An arginine on a loop of the target, a KTSC domain-containing protein from Methanomicrobiales, sits among the heavy-chain CDRs of the starting antibody Fv. Nothing here has been assayed: the structures and all effects on binding are a model's predictions.

Target: MSQQRTGSTGIRSIGYDPTTKALLVICESGDAYRYAGITKEVYENLIAAPSRDRFVRESIQGRYPREKYPCMAVGEDV

Starting Fv: VH: QITLKESGPTLVKPTQTLTLTCTFSGFSLSTFALGVSWIRQPPGKALEWLASIYSDDHKLYNPSLKSRLTVTKDTSKNQVVLTMTNMDPVDTATYYCAREDGGNFDYWGQGTLVTVSS VL: DIQMTQSPSSLSTSVGDRVTITCRASQDIYKELAWYQQKPGKAPKLLIYYATSLQSGVASRFSGSGSGTDFTFTISSLQPEDVATYFCQQSDDSFRTFGQGTKLEIK

Modelled complex:
Amino acid sequence: MSQQRTGSTGIRSIGYDPTTKALLVICESGDAYRYAGITKEVYENLIAAPSRDRFVRESIQGRYPREKYPCMAVGEDV
Amino acid sequence: QITLKESGPTLVKPTQTLTLTCTFSGFSLSTFALGVSWIRQPPGKALEWLASIYSDDHKLYNPSLKSRLTVTKDTSKNQVVLTMTNMDPVDTATYYCAREDGGNFDYWGQGTLVTVSS
Amino acid sequence: DIQMTQSPSSLSTSVGDRVTITCRASQDIYKELAWYQQKPGKAPKLLIYYATSLQSGVASRFSGSGSGTDFTFTISSLQPEDVATYFCQQSDDSFRTFGQGTKLEIK
């Protein structure tokens, strides 16, 4: 994930699948990241956080394996 | 005031298991953003990250050493313990524990030199 | 694994000179890059985090720039107390990787 590439808000949308423990973060830039091994506890703290951008940067990015998708058009991730 | 201190043996023999304890104060591993990490530095060489542990008991390991490393925590004692098996003379280094915040090591212990020799 | 390559390996310059040290990542790490100072016999000290942000209590002559794969650390006017080894470190993946270090000396 890169907050710098997404402007002030950073995150356009978040998806979570508790069965696979996968977190999808789609940035305002169109970049997308899929994080593995995200427990429901971590996800619940993310959605309750005062800033989701900050929580991802401080507590998700660099702690969980991720897949980075290069610059994605709207609709390719949905 | 945030402090960390490494403790454990300073001399081990080849094949022995090293156990180091990091005791810290001024912060707690009850905060999601924070972790404690172990980093070593052979004399005159680069820093090498070993392992990290976070408030939710999530753990990361250096992939080249993962089979030899175990990190655990006791949140109530403000302690993190590193275990490294099958020590070899090439593992001679200063071992540091550090607070990790956002992937950065913002407070470090003084380090402890561990010598591995017959 | 992400590799971090620092340049130069060593540098000797005069008090008051501008110092530039570079760090290259083997893949795009955005701004997940920190810079540390280490004096002999001491633990490293964090100077710069998130590529460009100055750690609290660090002198303003230190700065960082870059994103992606190419990063630069600058001392705007070298002081005698800045003699040290400097390391970059990435945290973009689930690992932490340090550069090999740059030893800075005064002529």

Binder residues carry H: or L: for the heavy or light chain and are numbered sequentially along each chain. Target residues, including that arginine, R63, have no prefix. Each mutant is built on and compared with the reference, the best design so far, beginning with the starting Fv.

## H:L60A

H:L60 in CDR-H2 rests against R63. With alanine in its place, predicted binding is greatly reduced, and the model cannot place the Fv reliably. A methyl group is probably too short to support the long aliphatic stem of the arginine.

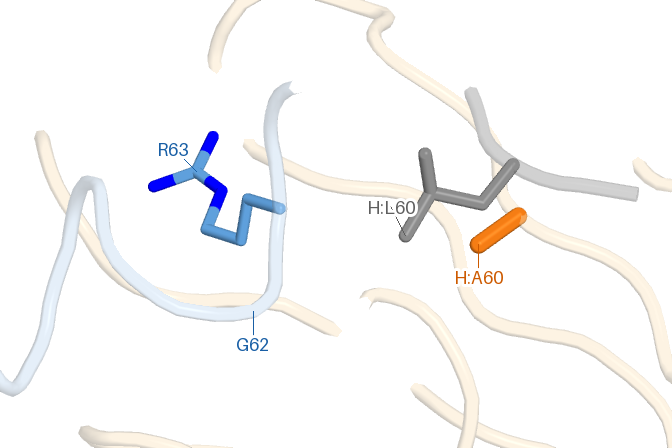
H:L60A beside G62 and R63, with the old side chain gray, the new one orange and target residues blue. These views use one predicted model apiece and draw its polar contacts as dashes; the text counts only contacts that most of the models share.

## H:D56N

H:D56, also in CDR-H2, hydrogen-bonds to Y64. The asparagine mutant ranks far worse and yields no dependable complex. Since size hardly changes, the negative charge or the pair of acceptor oxygens may be what matters.

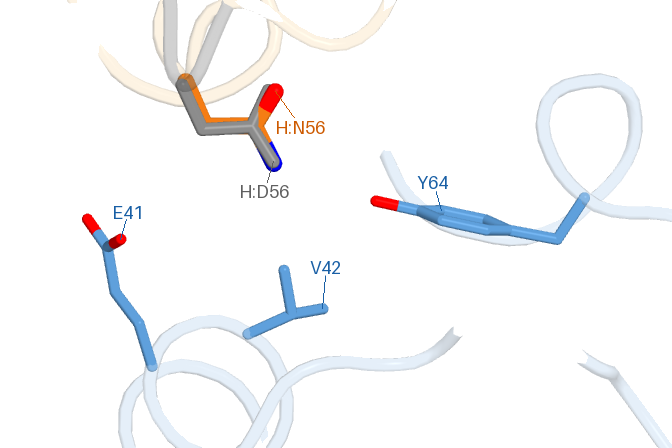
H:D56N laid onto the reference pose, near E41, V42 and Y64.

## L:S94E

L:S94 in CDR-L3 only grazes the loop from G62 to P65. Glutamate is predicted to be highly advantageous, and this mutant becomes the reference. The longer side chain lies against R63 and P65, which suggests that it fills space serine leaves open. Elsewhere, H:F32 gains a backbone hydrogen bond to S59, H:A33 meets E58 and L:Y50 meets Q3.

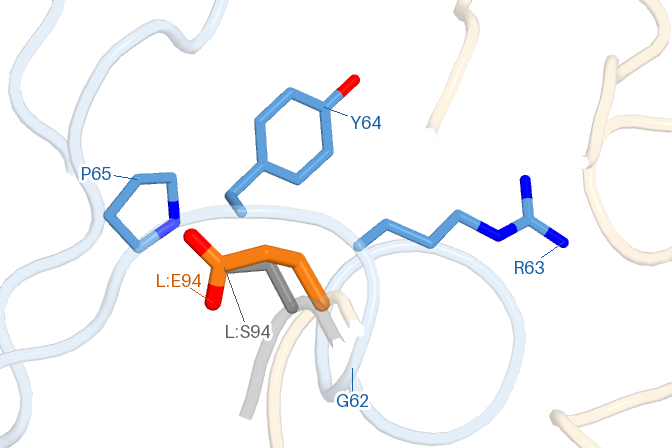
L:S94E alongside G62, R63, Y64 and P65.

## H:H58M

H:H58 in CDR-H2 hydrogen-bonds to the R63 backbone and leans on Y64. The modelled interface deteriorates sharply with methionine. Contact with Y64 survives but the hydrogen bond does not, implying that packing alone cannot replace the polar ring.

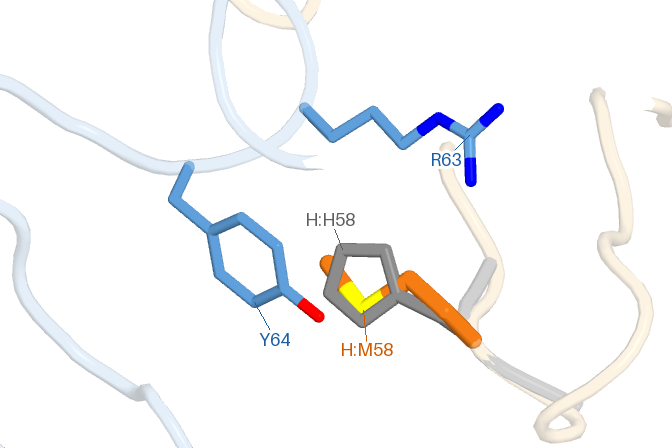
H:H58M with R63 and Y64.

## H:Y54Q

H:Y54 in CDR-H2 lies against R63. Substituting glutamine strongly reduces predicted binding. The Fv adopts a different pose, in which the glutamine touches T9 and hydrogen-bonds to the G10 backbone. An aromatic face is a good partner for arginine, and losing it plausibly unsettles the original arrangement.

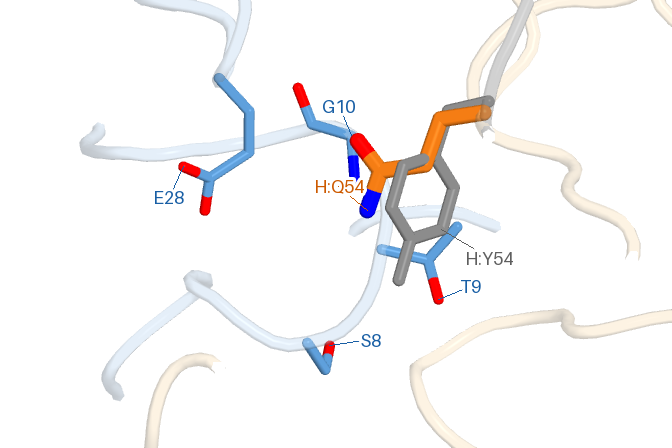
H:Y54Q near S8, T9, G10 and E28, with the reference binder laid onto the new pose.

## L:D92S

L:D92 in CDR-L3 forms salt bridges with R5 and R66 and hydrogen-bonds to Q61 through both backbone and side chain. Serine is predicted to be tolerated, with no gain, so the reference keeps aspartate. Of these contacts only the backbone bond remains, and L:Y50 also loses Q3. The salt bridges may be worth little once the cost of shedding water is paid.

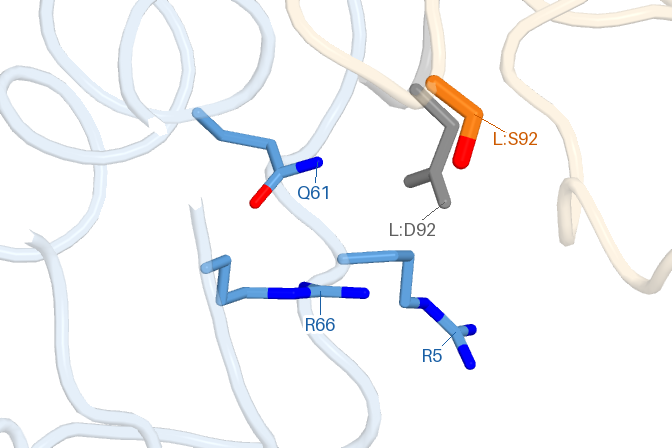
L:D92S among R5, Q61 and R66.

## L:D93N

Neighbouring L:D93 makes only glancing contact with G62. Asparagine leaves predicted binding essentially unchanged and is not carried forward. It engages G62 just as lightly, while L:Y50 again loses Q3. The charge at this position appears to matter little.

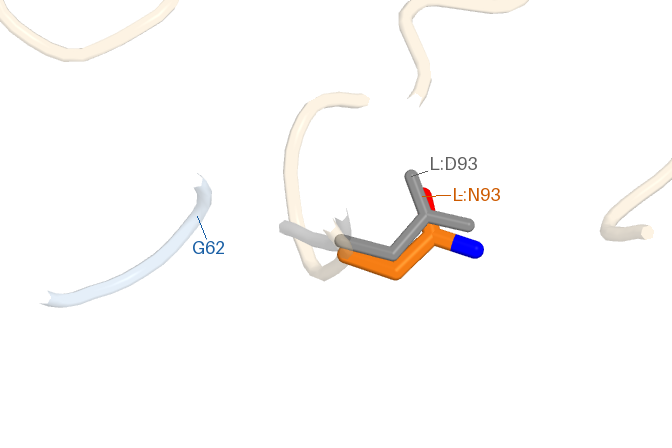
L:D93N next to G62.

## L:K31D

L:K31 in CDR-L1 has no lasting contact with the target. With aspartate, predicted binding is improved, and the mutant is the new reference. L:D31 forms a salt bridge with R57, although L:Y50 lets go of Q3. Reversing the charge probably suits a surface made positive by R5 and R57.

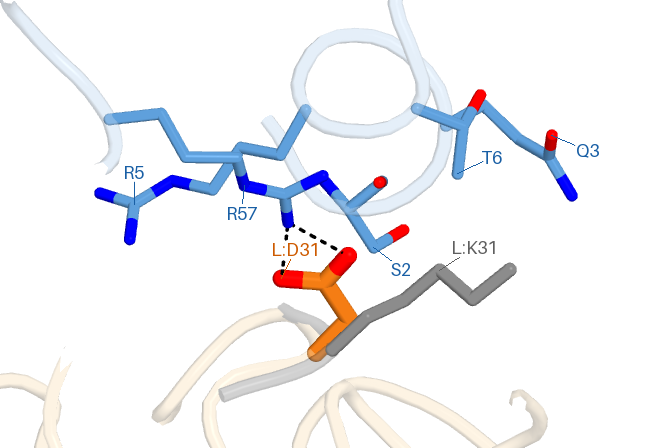
L:K31D with S2, Q3, R5, T6 and R57.

## L:E94I

L:E94 sits against R63 and P65. The isoleucine mutant ranks about level with the reference, which retains glutamate. Isoleucine keeps both contacts and adds Y64, and L:Y30 settles against R5. That a hydrocarbon does as well as an acid suggests that bulk counts for more than charge here.

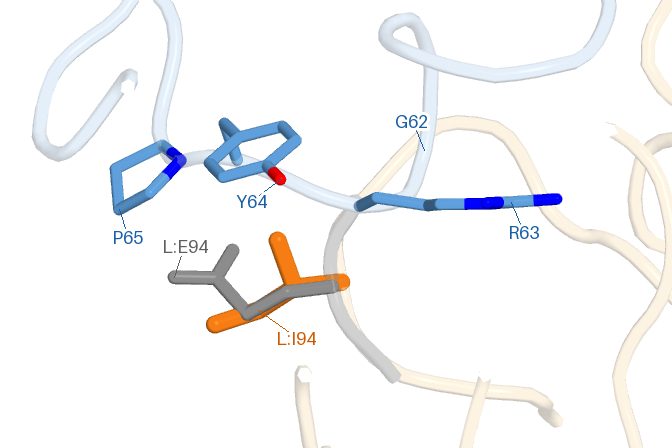
L:E94I beside the loop from G62 to P65.

## H:Y54E

This substitution puts glutamate in place of the tyrosine that flanks R63. It is predicted to be severely damaging, and no reliable pose emerges. An opposite charge might seem a natural match for arginine, but this result and the glutamine mutant both point to a need for the ring's broad surface.

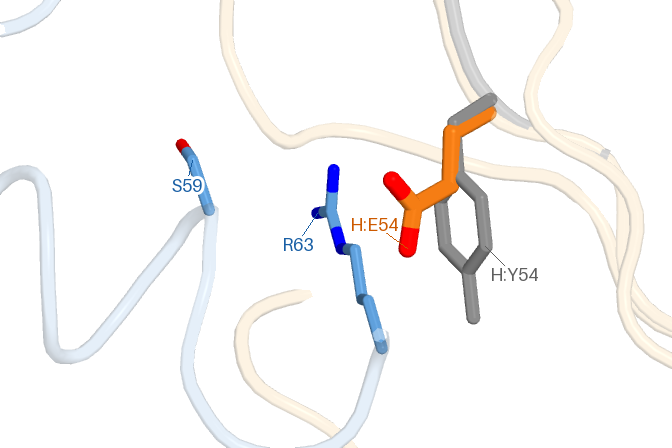
H:Y54E laid onto the reference pose, near S59 and R63.

## L:D31N

L:D31, paired with R57, is exchanged for its neutral amide. The mutant ranks worse. Asparagine contacts R5 and T6 and hydrogen-bonds to the T6 backbone, and L:E94 gains Y64, but the salt bridge is gone. H:F32 also loses E41 and V42, and H:A33 its backbone bond to S59. The charge pair may help seat the whole Fv.

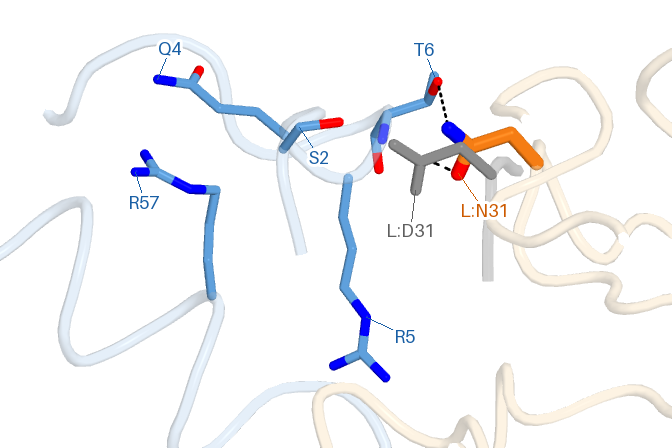
L:D31N with S2, Q4, R5, T6 and R57.

## H:L60Y

Tyrosine replaces H:L60, the leucine touching R63. Predicted binding falls steeply, and the model settles on no trustworthy complex. With alanine also faring badly, the likely requirement is a close fit, which a large, rigid ring would overfill.

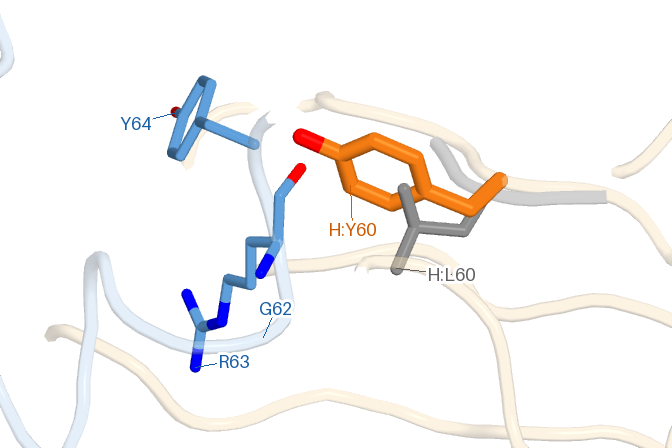
H:L60Y laid onto the reference pose, by G62, R63 and Y64.

## H:H58V + L:E32D

Valine replaces H:H58, which bonds to the R63 backbone and touches Y64, and aspartate replaces L:E32, which brushes R57 and Q61 from CDR-L1. The pair ranks far worse. L:D32 gains a salt bridge with R57 and H:D56 a hydrogen bond to Y64, while valine keeps only the Y64 contact. Losing the backbone bond is a plausible cause, as with methionine, but neither substitution is tested alone.

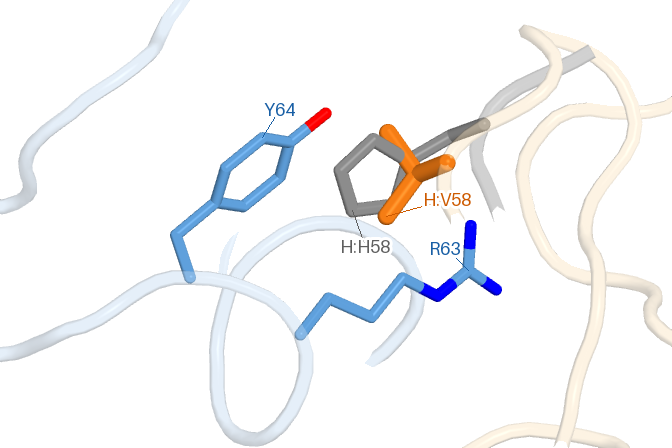
The H:H58V substitution, with R63 and Y64.

## L:E32N + L:E94I

L:E32, at the fringe of R57 and Q61, becomes asparagine, and L:E94, against R63 and P65, becomes isoleucine. The modelled interface improves, and both substitutions enter the reference. L:N32 hydrogen-bonds to R57 and L:I94 covers R63, Y64 and P65, while L:D92 gives up its side-chain bond to Q61. Isoleucine alone makes little difference, so the gain probably involves asparagine, either by itself or in combination.

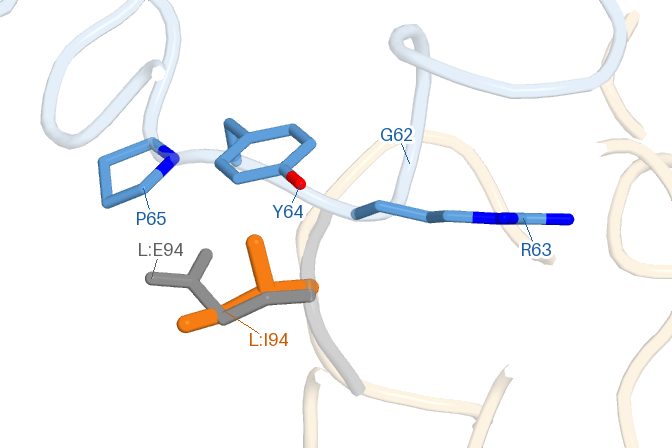
The L:E94I substitution, with G62, R63, Y64 and P65.

## L:D31K

L:D31, which now touches T6 as well as pairing with R57, reverts to lysine. Predicted binding is much reduced. Lysine finds no stable partner and the pose shifts: H:F32 and H:A33 lose their backbone bonds to S59, and H:F32 leaves E41. New packing of H:F32 with S59 and H:H58 with R63 does not compensate. Repulsion from R57 is the likely driver.

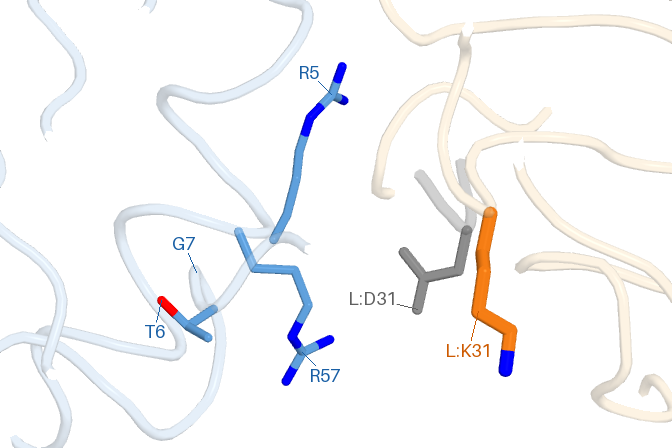
L:D31K near R5, T6, G7 and R57.

## H:F32W + H:D56G

H:F32 in CDR-H1 nestles among E41, V42, N45 and F55, with backbone bonds to S59 and R63, whereas H:D56 now only skims E41, V42 and Y64. Changing them to tryptophan and glycine is predicted to be very damaging, and leaves no credible pose to inspect. Tryptophan may be too large, or glycine may loosen CDR-H2 while removing its charge; the effects cannot be separated.

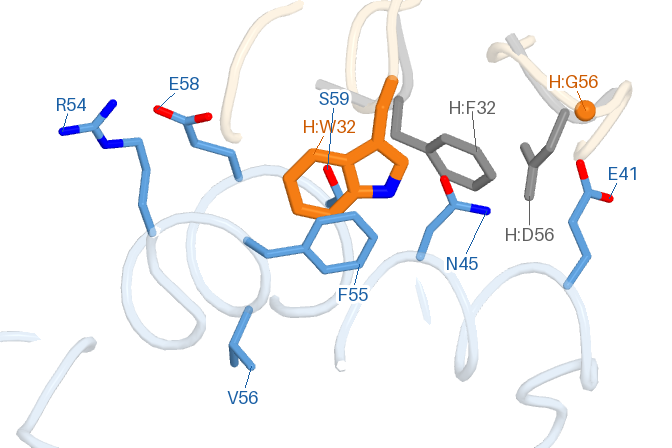
H:F32W + H:D56G laid onto the reference pose, with target residues including E41, N45, F55 and S59.

## The best design and what the target favors

The best design is the L:E32N + L:E94I mutant. It differs from the starting Fv by L:K31D + L:E32N + L:S94I, ranks far better, and has a confidently modelled interface.

Final Fv: VH: QITLKESGPTLVKPTQTLTLTCTFSGFSLSTFALGVSWIRQPPGKALEWLASIYSDDHKLYNPSLKSRLTVTKDTSKNQVVLTMTNMDPVDTATYYCAREDGGNFDYWGQGTLVTVSS VL: DIQMTQSPSSLSTSVGDRVTITCRASQDIYDNLAWYQQKPGKAPKLLIYYATSLQSGVASRFSGSGSGTDFTFTISSLQPEDVATYFCQQSDDIFRTFGQGTKLEIK

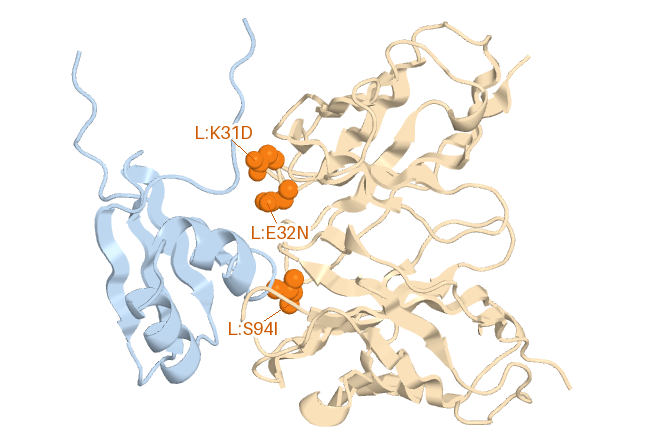
The whole final complex, with the target pale blue, the binder pale orange and the side chains that differ from the start as orange spheres.

The predictions favor a close fit around the loop from G62 to P65. That means an aromatic ring at H:54 and leucine at H:60 against R63, histidine at H:58 to bond to its backbone, and a side chain larger than serine at L:94, where glutamate and isoleucine both serve. H:F32, against the target's helices, and H:D56 are best retained, though the phenylalanine is never varied alone.

Facing R57, the predictions favor a negative charge at L:31, joined in the best design by a hydrogen-bonding asparagine at L:32. L:92 and L:93 each tolerate a neutral polar replacement. The choices to avoid are lysine or asparagine at L:31, a nonpolar residue at H:58, a flexible polar one at H:54, a much smaller or larger one at H:60, and asparagine at H:56.